# Shaping an antibody against a heavy-metal-associated domain

The target, a heavy-metal-associated domain-containing protein from Verrucomicrobiota, has this sequence: METNLQNDGTETRRIGIAGMTCEKCVRRVEKALRGVDGVRDVQVDLNSAVATVRFETARTNIASLHEALLQSGYRPSAEMPV

The starting binder, an antibody Fv with heavy-chain and light-chain variable domains, is: VH: EVKLVESGGDLVKPGGSLKLSCAASGFTFSEYWMSWVRQTPDKRLEWVATIIESGSSTYYPDSVKGRFTISRDNAKNTLYLQIDSLKSEDTAIYFCARDDVTEGLDYWGQGTSVTVSS VL: DIVMTQSPATLSVTPGDRVSLSCRASQTITIFVHWYQQKSHESPRLLIKFASTLASGIPSRFSGSGSGSDFTLSINSVEPEDVGVYYCQNDIGDLITFGGGTKLEIK

Predicted starting complex, target first:
Amino acid sequence: METNLQNDGTETRRIGIAGMTCEKCVRRVEKALRGVDGVRDVQVDLNSAVATVRFETARTNIASLHEALLQSGYRPSAEMPV
Amino acid sequence: EVKLVESGGDLVKPGGSLKLSCAASGFTFSEYWMSWVRQTPDKRLEWVATIIESGSSTYYPDSVKGRFTISRDNAKNTLYLQIDSLKSEDTAIYFCARDDVTEGLDYWGQGTSVTVSS
Amino acid sequence: DIVMTQSPATLSVTPGDRVSLSCRASQTITIFVHWYQQKSHESPRLLIKFASTLASGIPSRFSGSGSGSDFTLSINSVEPEDVGVYYCQNDIGDLITFGGGTKLEIK
């Protein structure tokens, strides 16, 4: 597992998403992650079932992103290489 | 106030066609998925179509696929349902509903009645 | 298609009774179930979203529970205005299915 720490105070992480099989699922995952304070960008790829999230490390962390997914009904799977 | 008003329901013969409309107001229509749900005389609810914000993707159950076409005109805040090759089992009250992926079908219109009879 | 099976078909109660309405999905849908109330001559009204979250404006006597394939709508103390039909809805994927409904009536 690698983090992609950037000079602007953000980090980029790729999170595998169990159970993301449809367009509605993509929209739910996107909304859940964007709703976390400090998230700057979210891209969700249905084919790979991976969310790529850039966030401000002073405001949030990977554990908060995982919790947001769980509360929205999606389980983070094993983390993917950056 | 969110408001959805269906129109276009009628008495039609089997094999005919009908176009239903749903006028939307009180929210930014182009930001929401929209669905049609019908209620048959036995009071069962059956989902029949969903369309995403842009109109580029649509979803139907197998029971209506090929006969029903959902569409939207975001400039007019209007949702449509074209129903072709009407069958007696299409007799129902047709509701339009706002489909918020985080809220379910949170606002419903009052419905428009379609009767298919020989 | 995911089949949603509701029971009982009809429930006759006295005001003040505690009641529970069952909804079973034919396969796991995790928490992606919603509940609707439909009173006579009205459109359906969203009651519970995502198994257990009350929709806006819904009285606290309503509650929802369950995860996976077995779900319950509960009314702590039934009021006369609660008469109507209650539907569960699967919302896990792009295809939506409803249960057959449970009719709640007053004895």

Residues are numbered sequentially along each chain, without an antibody numbering scheme. The site on the target comprises the helical residues Glu23, Lys24, Cys25, Arg27, Arg28, Lys31, Gln71 and Ser72, and the loop residues Thr21, Cys22, Gly73 and Tyr74. It is rich in lysine and arginine, whose positive tips can pair with acids and whose long stems can lie against nonpolar groups.

All structures and outcomes here are computed, and none has been checked by experiment. Each mutant is made from, and compared with, the best design so far, called the incumbent.

## 1. What does light-chain Ile31→Val/Ile92→Phe do?

This mutant is predicted to bind more weakly, so the starting design remains the incumbent. Ile31, in CDR-L1, rests against target Gly73, while the shorter valine makes no lasting contact. In CDR-L3, Ile92 only grazes target Cys22, Cys25 and Arg28, and phenylalanine finds no steady partner. Lost reach at position 31 may matter, but the swaps cannot be judged separately.

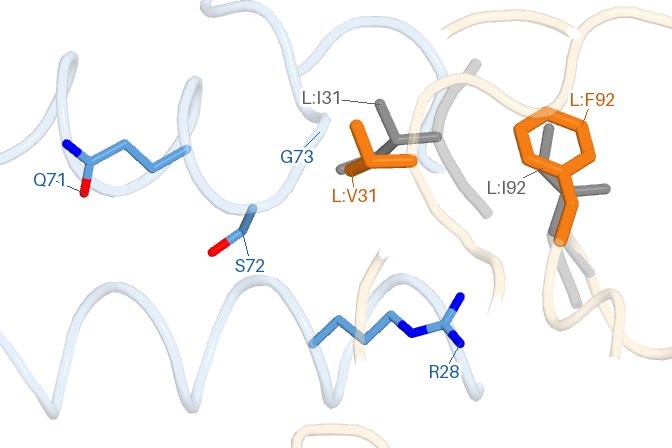
Light-chain Ile31→Val/Ile92→Phe near target Arg28, Gln71, Ser72 and Gly73, with old side chains gray, new ones orange and target residues blue. Dashes in these pictures mark polar contacts in a single prediction; some don't hold up in repeat predictions, and the text doesn't count them.

## 2. How does heavy-chain Tyr59→Leu/light-chain Phe50→Ile fare?

The pair is computed to be strongly unfavorable and is dropped. In the incumbent, Tyr59 of CDR-H2 brushes target Glu23, and Phe50 of CDR-L2 brushes target Arg28. The mutant cannot be placed reliably on the target. Such light contacts do not explain so large a loss, though either ring might help support neighboring loops.

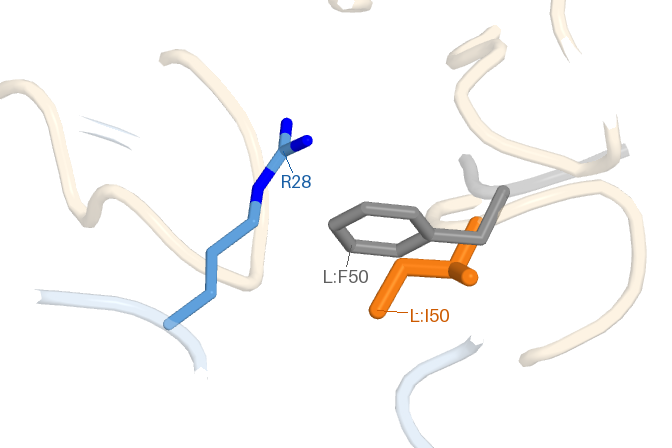
Light-chain Phe50→Ile beside target Arg28.

## 3. What follows from heavy-chain Thr102→Ser/light-chain Phe32→Tyr?

These swaps are predicted to impair binding, and the incumbent stays. Thr102, in CDR-H3, both touches and hydrogen-bonds to target Lys31; serine keeps the touch but loses the bond. Phe32, in CDR-L1, lies against target Arg28, Gly73 and Tyr74. Tyrosine adds a hydrogen bond to the backbone of target Ser72 but leaves Gly73, as does light-chain Ile31. The new bond apparently cannot repay the combined losses.

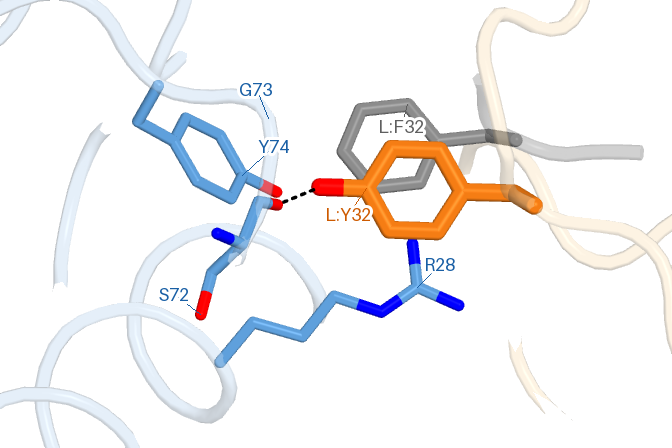
Light-chain Phe32→Tyr with target Arg28, Ser72, Gly73 and Tyr74.

## 4. What happens with light-chain Asp94→Ser alone?

Weaker binding is predicted, and the swap is set aside. Asp94, in CDR-L3, sits against target Cys22, whereas serine only skims Cys22 and Lys24. In this setting the smaller side chain seems to fit more loosely, and it also removes a negative charge near a positive surface.

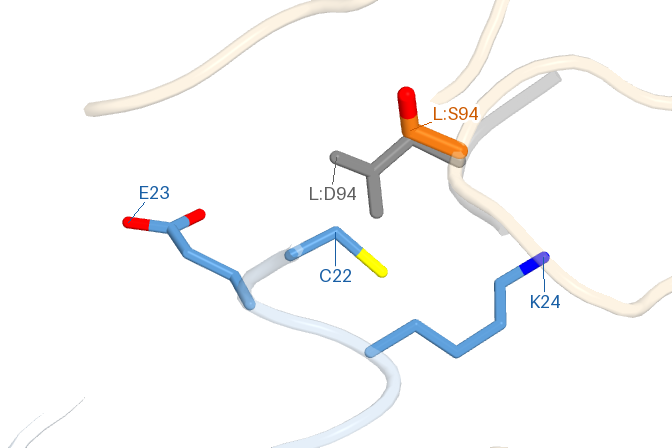
Light-chain Asp94→Ser near target Cys22, Glu23 and Lys24.

## 5. How does light-chain Asp91→Glu compare?

It is computed to be unfavorable, so aspartate stays. Asp91, in CDR-L3, forms salt bridges with target Lys24 and Arg28, plus a hydrogen bond to Arg28 involving backbone. With glutamate, no dependable binding arrangement emerges. Because the charge is unchanged, the extra methylene probably puts the carboxylate out of register with its partners.

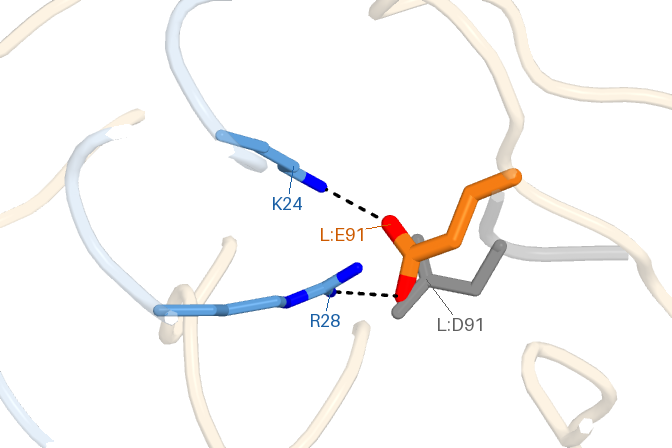
Light-chain Asp91→Glu with target Lys24 and Arg28.

## 6. What comes of heavy-chain Trp33→Val/light-chain Phe50→Glu?

The mutant is predicted to bind more weakly and is not kept. Trp33, in CDR-H1, spreads across target Glu23, Lys24 and Arg27, a span valine is probably too small to cover. Glutamate at light-chain position 50 could in principle pair with target Arg28, but the modelled complex is too uncertain to show this. Either swap could be responsible.

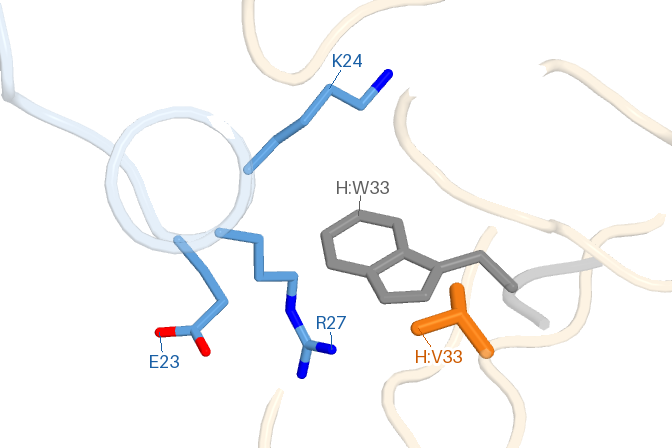
Heavy-chain Trp33→Val with target Glu23, Lys24 and Arg27.

## 7. What is the effect of heavy-chain Thr102→Gln/light-chain Phe50→Gln?

Together they are predicted to impair binding severely, leaving the incumbent in place. The swaps replace the compact threonine that hydrogen-bonds to target Lys31 and the ring near target Arg28, and the mutant's position becomes uncertain. Glutamine can form hydrogen bonds, but it is flexible and may reproduce neither shape.

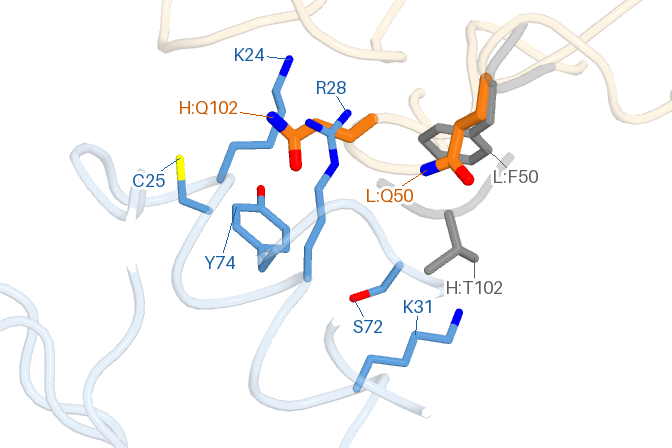
Heavy-chain Thr102→Gln/light-chain Phe50→Gln, laid onto the earlier design's pose, with target Lys24, Cys25, Arg28, Lys31, Ser72 and Tyr74.

## 8. Where does light-chain Asp91→Phe/Asp94→Ser lead?

It leads to much weaker predicted binding and is discarded. CDR-L3 gives up the acid that pairs with target Lys24 and Arg28 as well as the one beside Cys22, and no trustworthy complex results. The serine swap is already unfavorable alone in this background. The deeper loss suggests a further cost from putting an uncharged ring between positive charges.

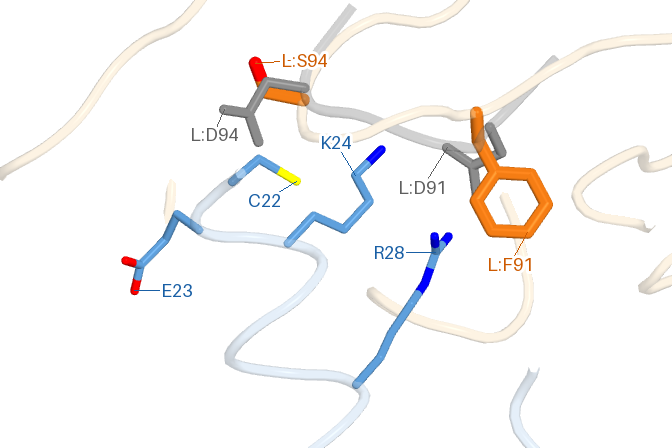
Light-chain Asp91→Phe/Asp94→Ser, laid onto the earlier design's pose, with target Cys22, Glu23, Lys24 and Arg28.

## 9. What does light-chain Thr30→Val change?

This swap is predicted to improve binding, and the mutant becomes the incumbent. Thr30, in CDR-L1, hardly reaches target Gly73, while valine settles against it. Valine has nearly the same shape, with a methyl replacing the hydroxyl, which plausibly suits the exposed backbone of a glycine. Elsewhere, heavy-chain Glu103 gains a salt bridge with target Lys31, so part of the benefit may be indirect.

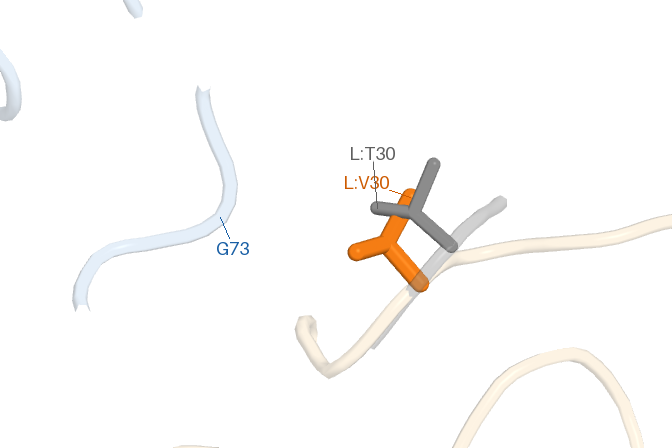
Light-chain Thr30→Val beside target Gly73.

## 10. How does heavy-chain Trp33→Phe/light-chain Asp94→Ser turn out?

The mutant is predicted to bind more tightly, and both swaps join Val30 in the new incumbent. In the previous one, Trp33 touches target Glu23 and Lys24; phenylalanine reaches Arg27 too. Ser94 rests against target Cys22, which Asp94 only grazes in that design.

The surrounding interface shifts as well. Heavy-chain Ile52 meets target Glu23, Tyr59 hydrogen-bonds to that residue's backbone, and heavy-chain Asp99 forms a salt bridge with target Lys24. In exchange, heavy-chain Thr102 leaves target Arg28, Glu103 releases Lys31, and light-chain Gly93 loses its backbone hydrogen bond to Lys24.

The smaller ring may let the heavy chain sit closer. Still, phenylalanine is not tested alone, and serine's earlier result comes from a different background, so the credit belongs to the pair.

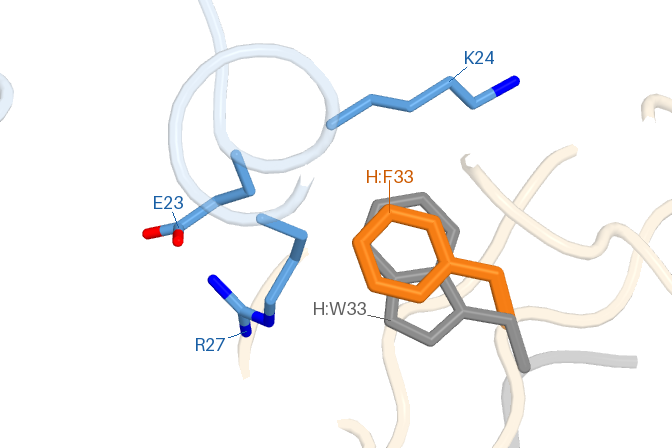
Heavy-chain Trp33→Phe with target Glu23, Lys24 and Arg27.

## 11. What about light-chain Val33→Leu?

The swap is computed to be about neutral, and the incumbent keeps valine. Although this position belongs to CDR-L1, neither side chain makes lasting contact with the target, which probably explains why a modest change in size matters so little.

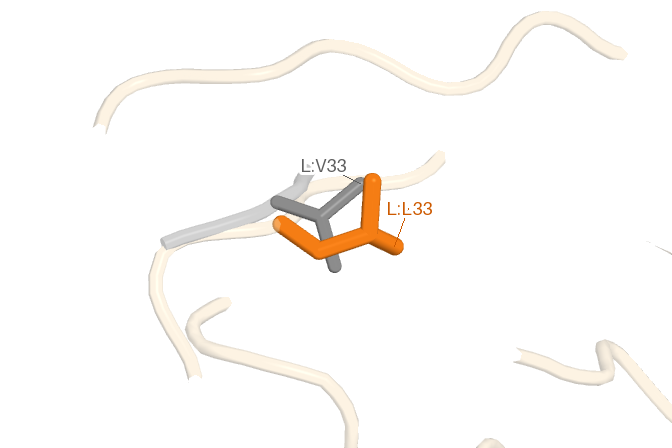
Light-chain Val33→Leu, with no target residue close enough to be drawn.

## 12. What results from heavy-chain Phe33→Leu?

It is predicted to impair binding sharply, so phenylalanine is retained. The ring covers target Glu23, Lys24 and Arg27, and with leucine the binder has no well-defined placement. Nonpolar character alone seems insufficient. A flat aromatic face probably fits these long side chains better, consistent with the earlier mutant carrying valine here.

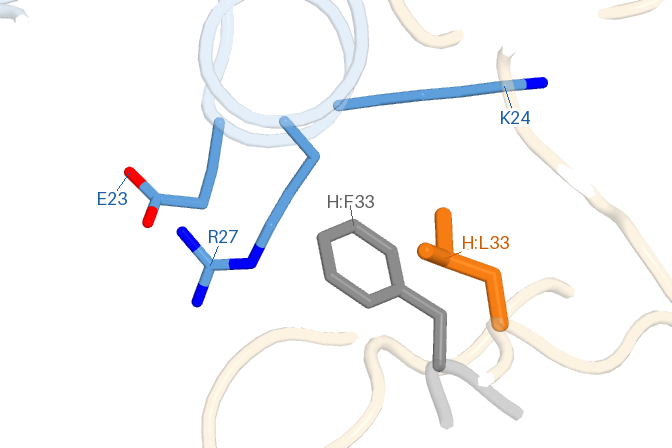
Heavy-chain Phe33→Leu with target Glu23, Lys24 and Arg27.

## 13. How does light-chain Val30→Ser/Asp91→Tyr perform?

This pair is computed to be highly unfavorable and is not carried forward. Serine removes the nonpolar branch against target Gly73, and tyrosine removes the charge that engages Lys24 and Arg28. No reliable complex is found. Both could contribute, although the result matches the other replacements of Asp91.

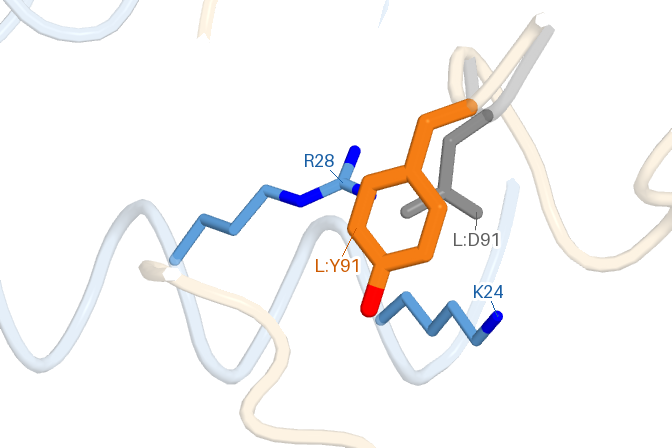
Light-chain Asp91→Tyr with target Lys24 and Arg28.

## 14. What does heavy-chain Ser57→Tyr/light-chain Gly93→Ile bring?

Far weaker binding is predicted, and the incumbent stands. Ser57, in CDR-H2, lightly touches target Glu23, while Gly93, in CDR-L3, skims target Thr21 and Cys22. With both enlarged, the binder's placement is unresolved. Crowding is one possible cause; another is that the loop needs a backbone shape that glycine adopts easily.

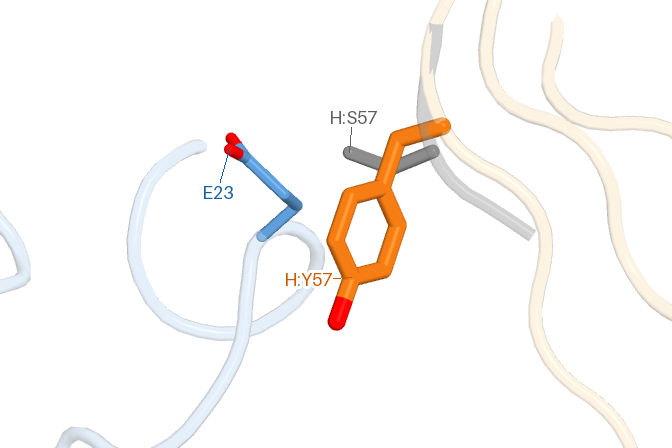
Heavy-chain Ser57→Tyr, laid onto the earlier design's pose, beside target Glu23.

## 15. What is the outcome of light-chain Phe32→Leu?

The mutant is predicted to bind much more weakly, and Phe32 stays. Leucine keeps contact with target Tyr74 but loses Arg28 and Gly73. The ring apparently spans the gap from the target's helix to its loop, and may also interact favorably with arginine's positive charge, as leucine cannot.

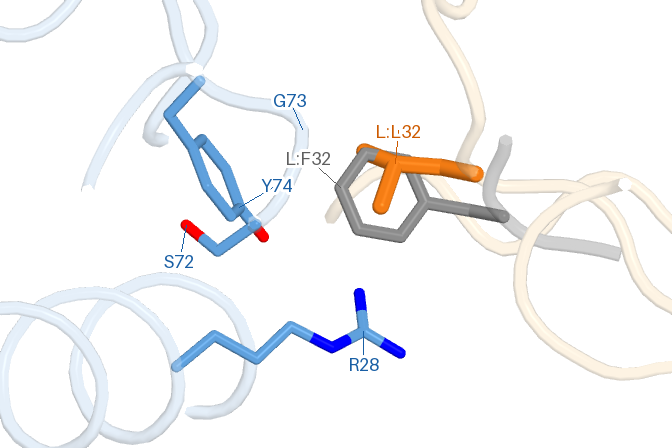
Light-chain Phe32→Leu with target Arg28, Ser72, Gly73 and Tyr74.

## 16. What happens with heavy-chain Ser57→Thr/light-chain Ile96→Glu?

The pair is computed to be favorable and gives a new incumbent. Threonine, like serine, only brushes target Glu23. In CDR-L3, Ile96 makes marginal contact with target Lys24, whereas glutamate forms a salt bridge with it. That charge pairing is the likelier source of the gain, though neither swap is tested alone.

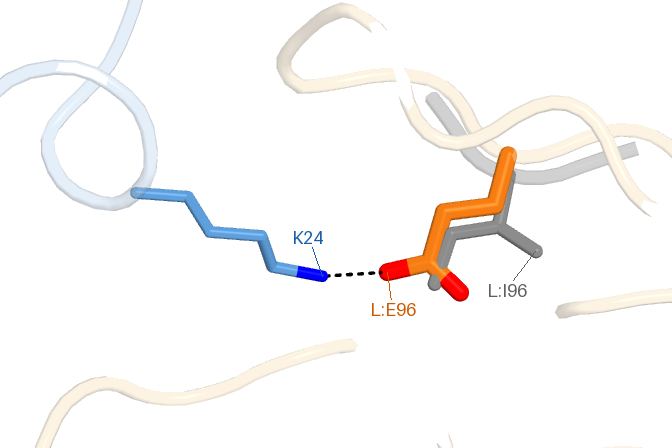
Light-chain Ile96→Glu with target Lys24.

## The resulting design

The best design overall carries heavy-chain Trp33→Phe/Ser57→Thr and light-chain Thr30→Val/Asp94→Ser/Ile96→Glu. It is predicted to bind much more tightly than the starting antibody, with a confidently modelled interface.

Its sequence is: VH: EVKLVESGGDLVKPGGSLKLSCAASGFTFSEYFMSWVRQTPDKRLEWVATIIESGSTTYYPDSVKGRFTISRDNAKNTLYLQIDSLKSEDTAIYFCARDDVTEGLDYWGQGTSVTVSS VL: DIVMTQSPATLSVTPGDRVSLSCRASQTIVIFVHWYQQKSHESPRLLIKFASTLASGIPSRFSGSGSGSDFTLSINSVEPEDVGVYYCQNDIGSLETFGGGTKLEIK

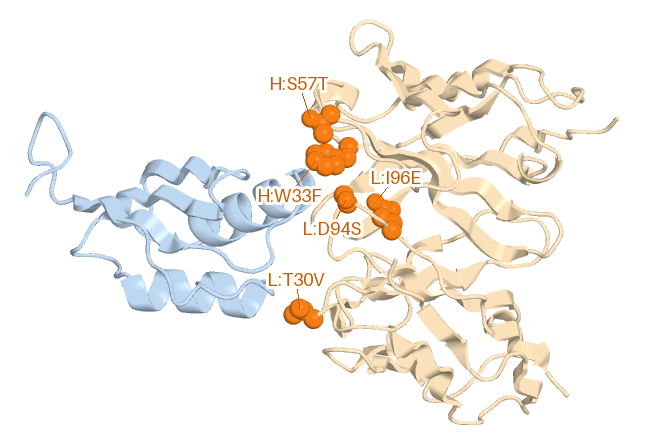
The whole final complex, with the target pale blue, the binder pale orange and side chains that differ from the start as orange spheres.

## What this target wants from a binder

The predictions favor well-placed acids around the target's positive helix. Light-chain Asp91 engages Lys24 and Arg28, and every replacement tried there fares worse, even glutamate. Heavy-chain Asp99 and light-chain Glu96 also pair with Lys24, while heavy-chain Glu53 pairs with Arg27.

They also favor aromatic rings, with heavy-chain Phe33 across target Glu23, Lys24 and Arg27, and light-chain Phe32 across Arg28, Gly73 and Tyr74. Branched nonpolar residues, light-chain Val30 and Ile31, suit Gly73. From the heavy chain, Val101 lies along the helix and Thr102 hydrogen-bonds to Lys31. The value of light-chain Ser94, beside Cys22, appears to depend on the accompanying swaps.

The predictions argue most clearly against leucine in place of either central ring and against changing the length or charge of light-chain Asp91. More tentatively, since the evidence comes from paired swaps, they favor keeping light-chain Phe50 and heavy-chain Tyr59, and avoiding bulky residues at heavy-chain position 57 and light-chain position 93.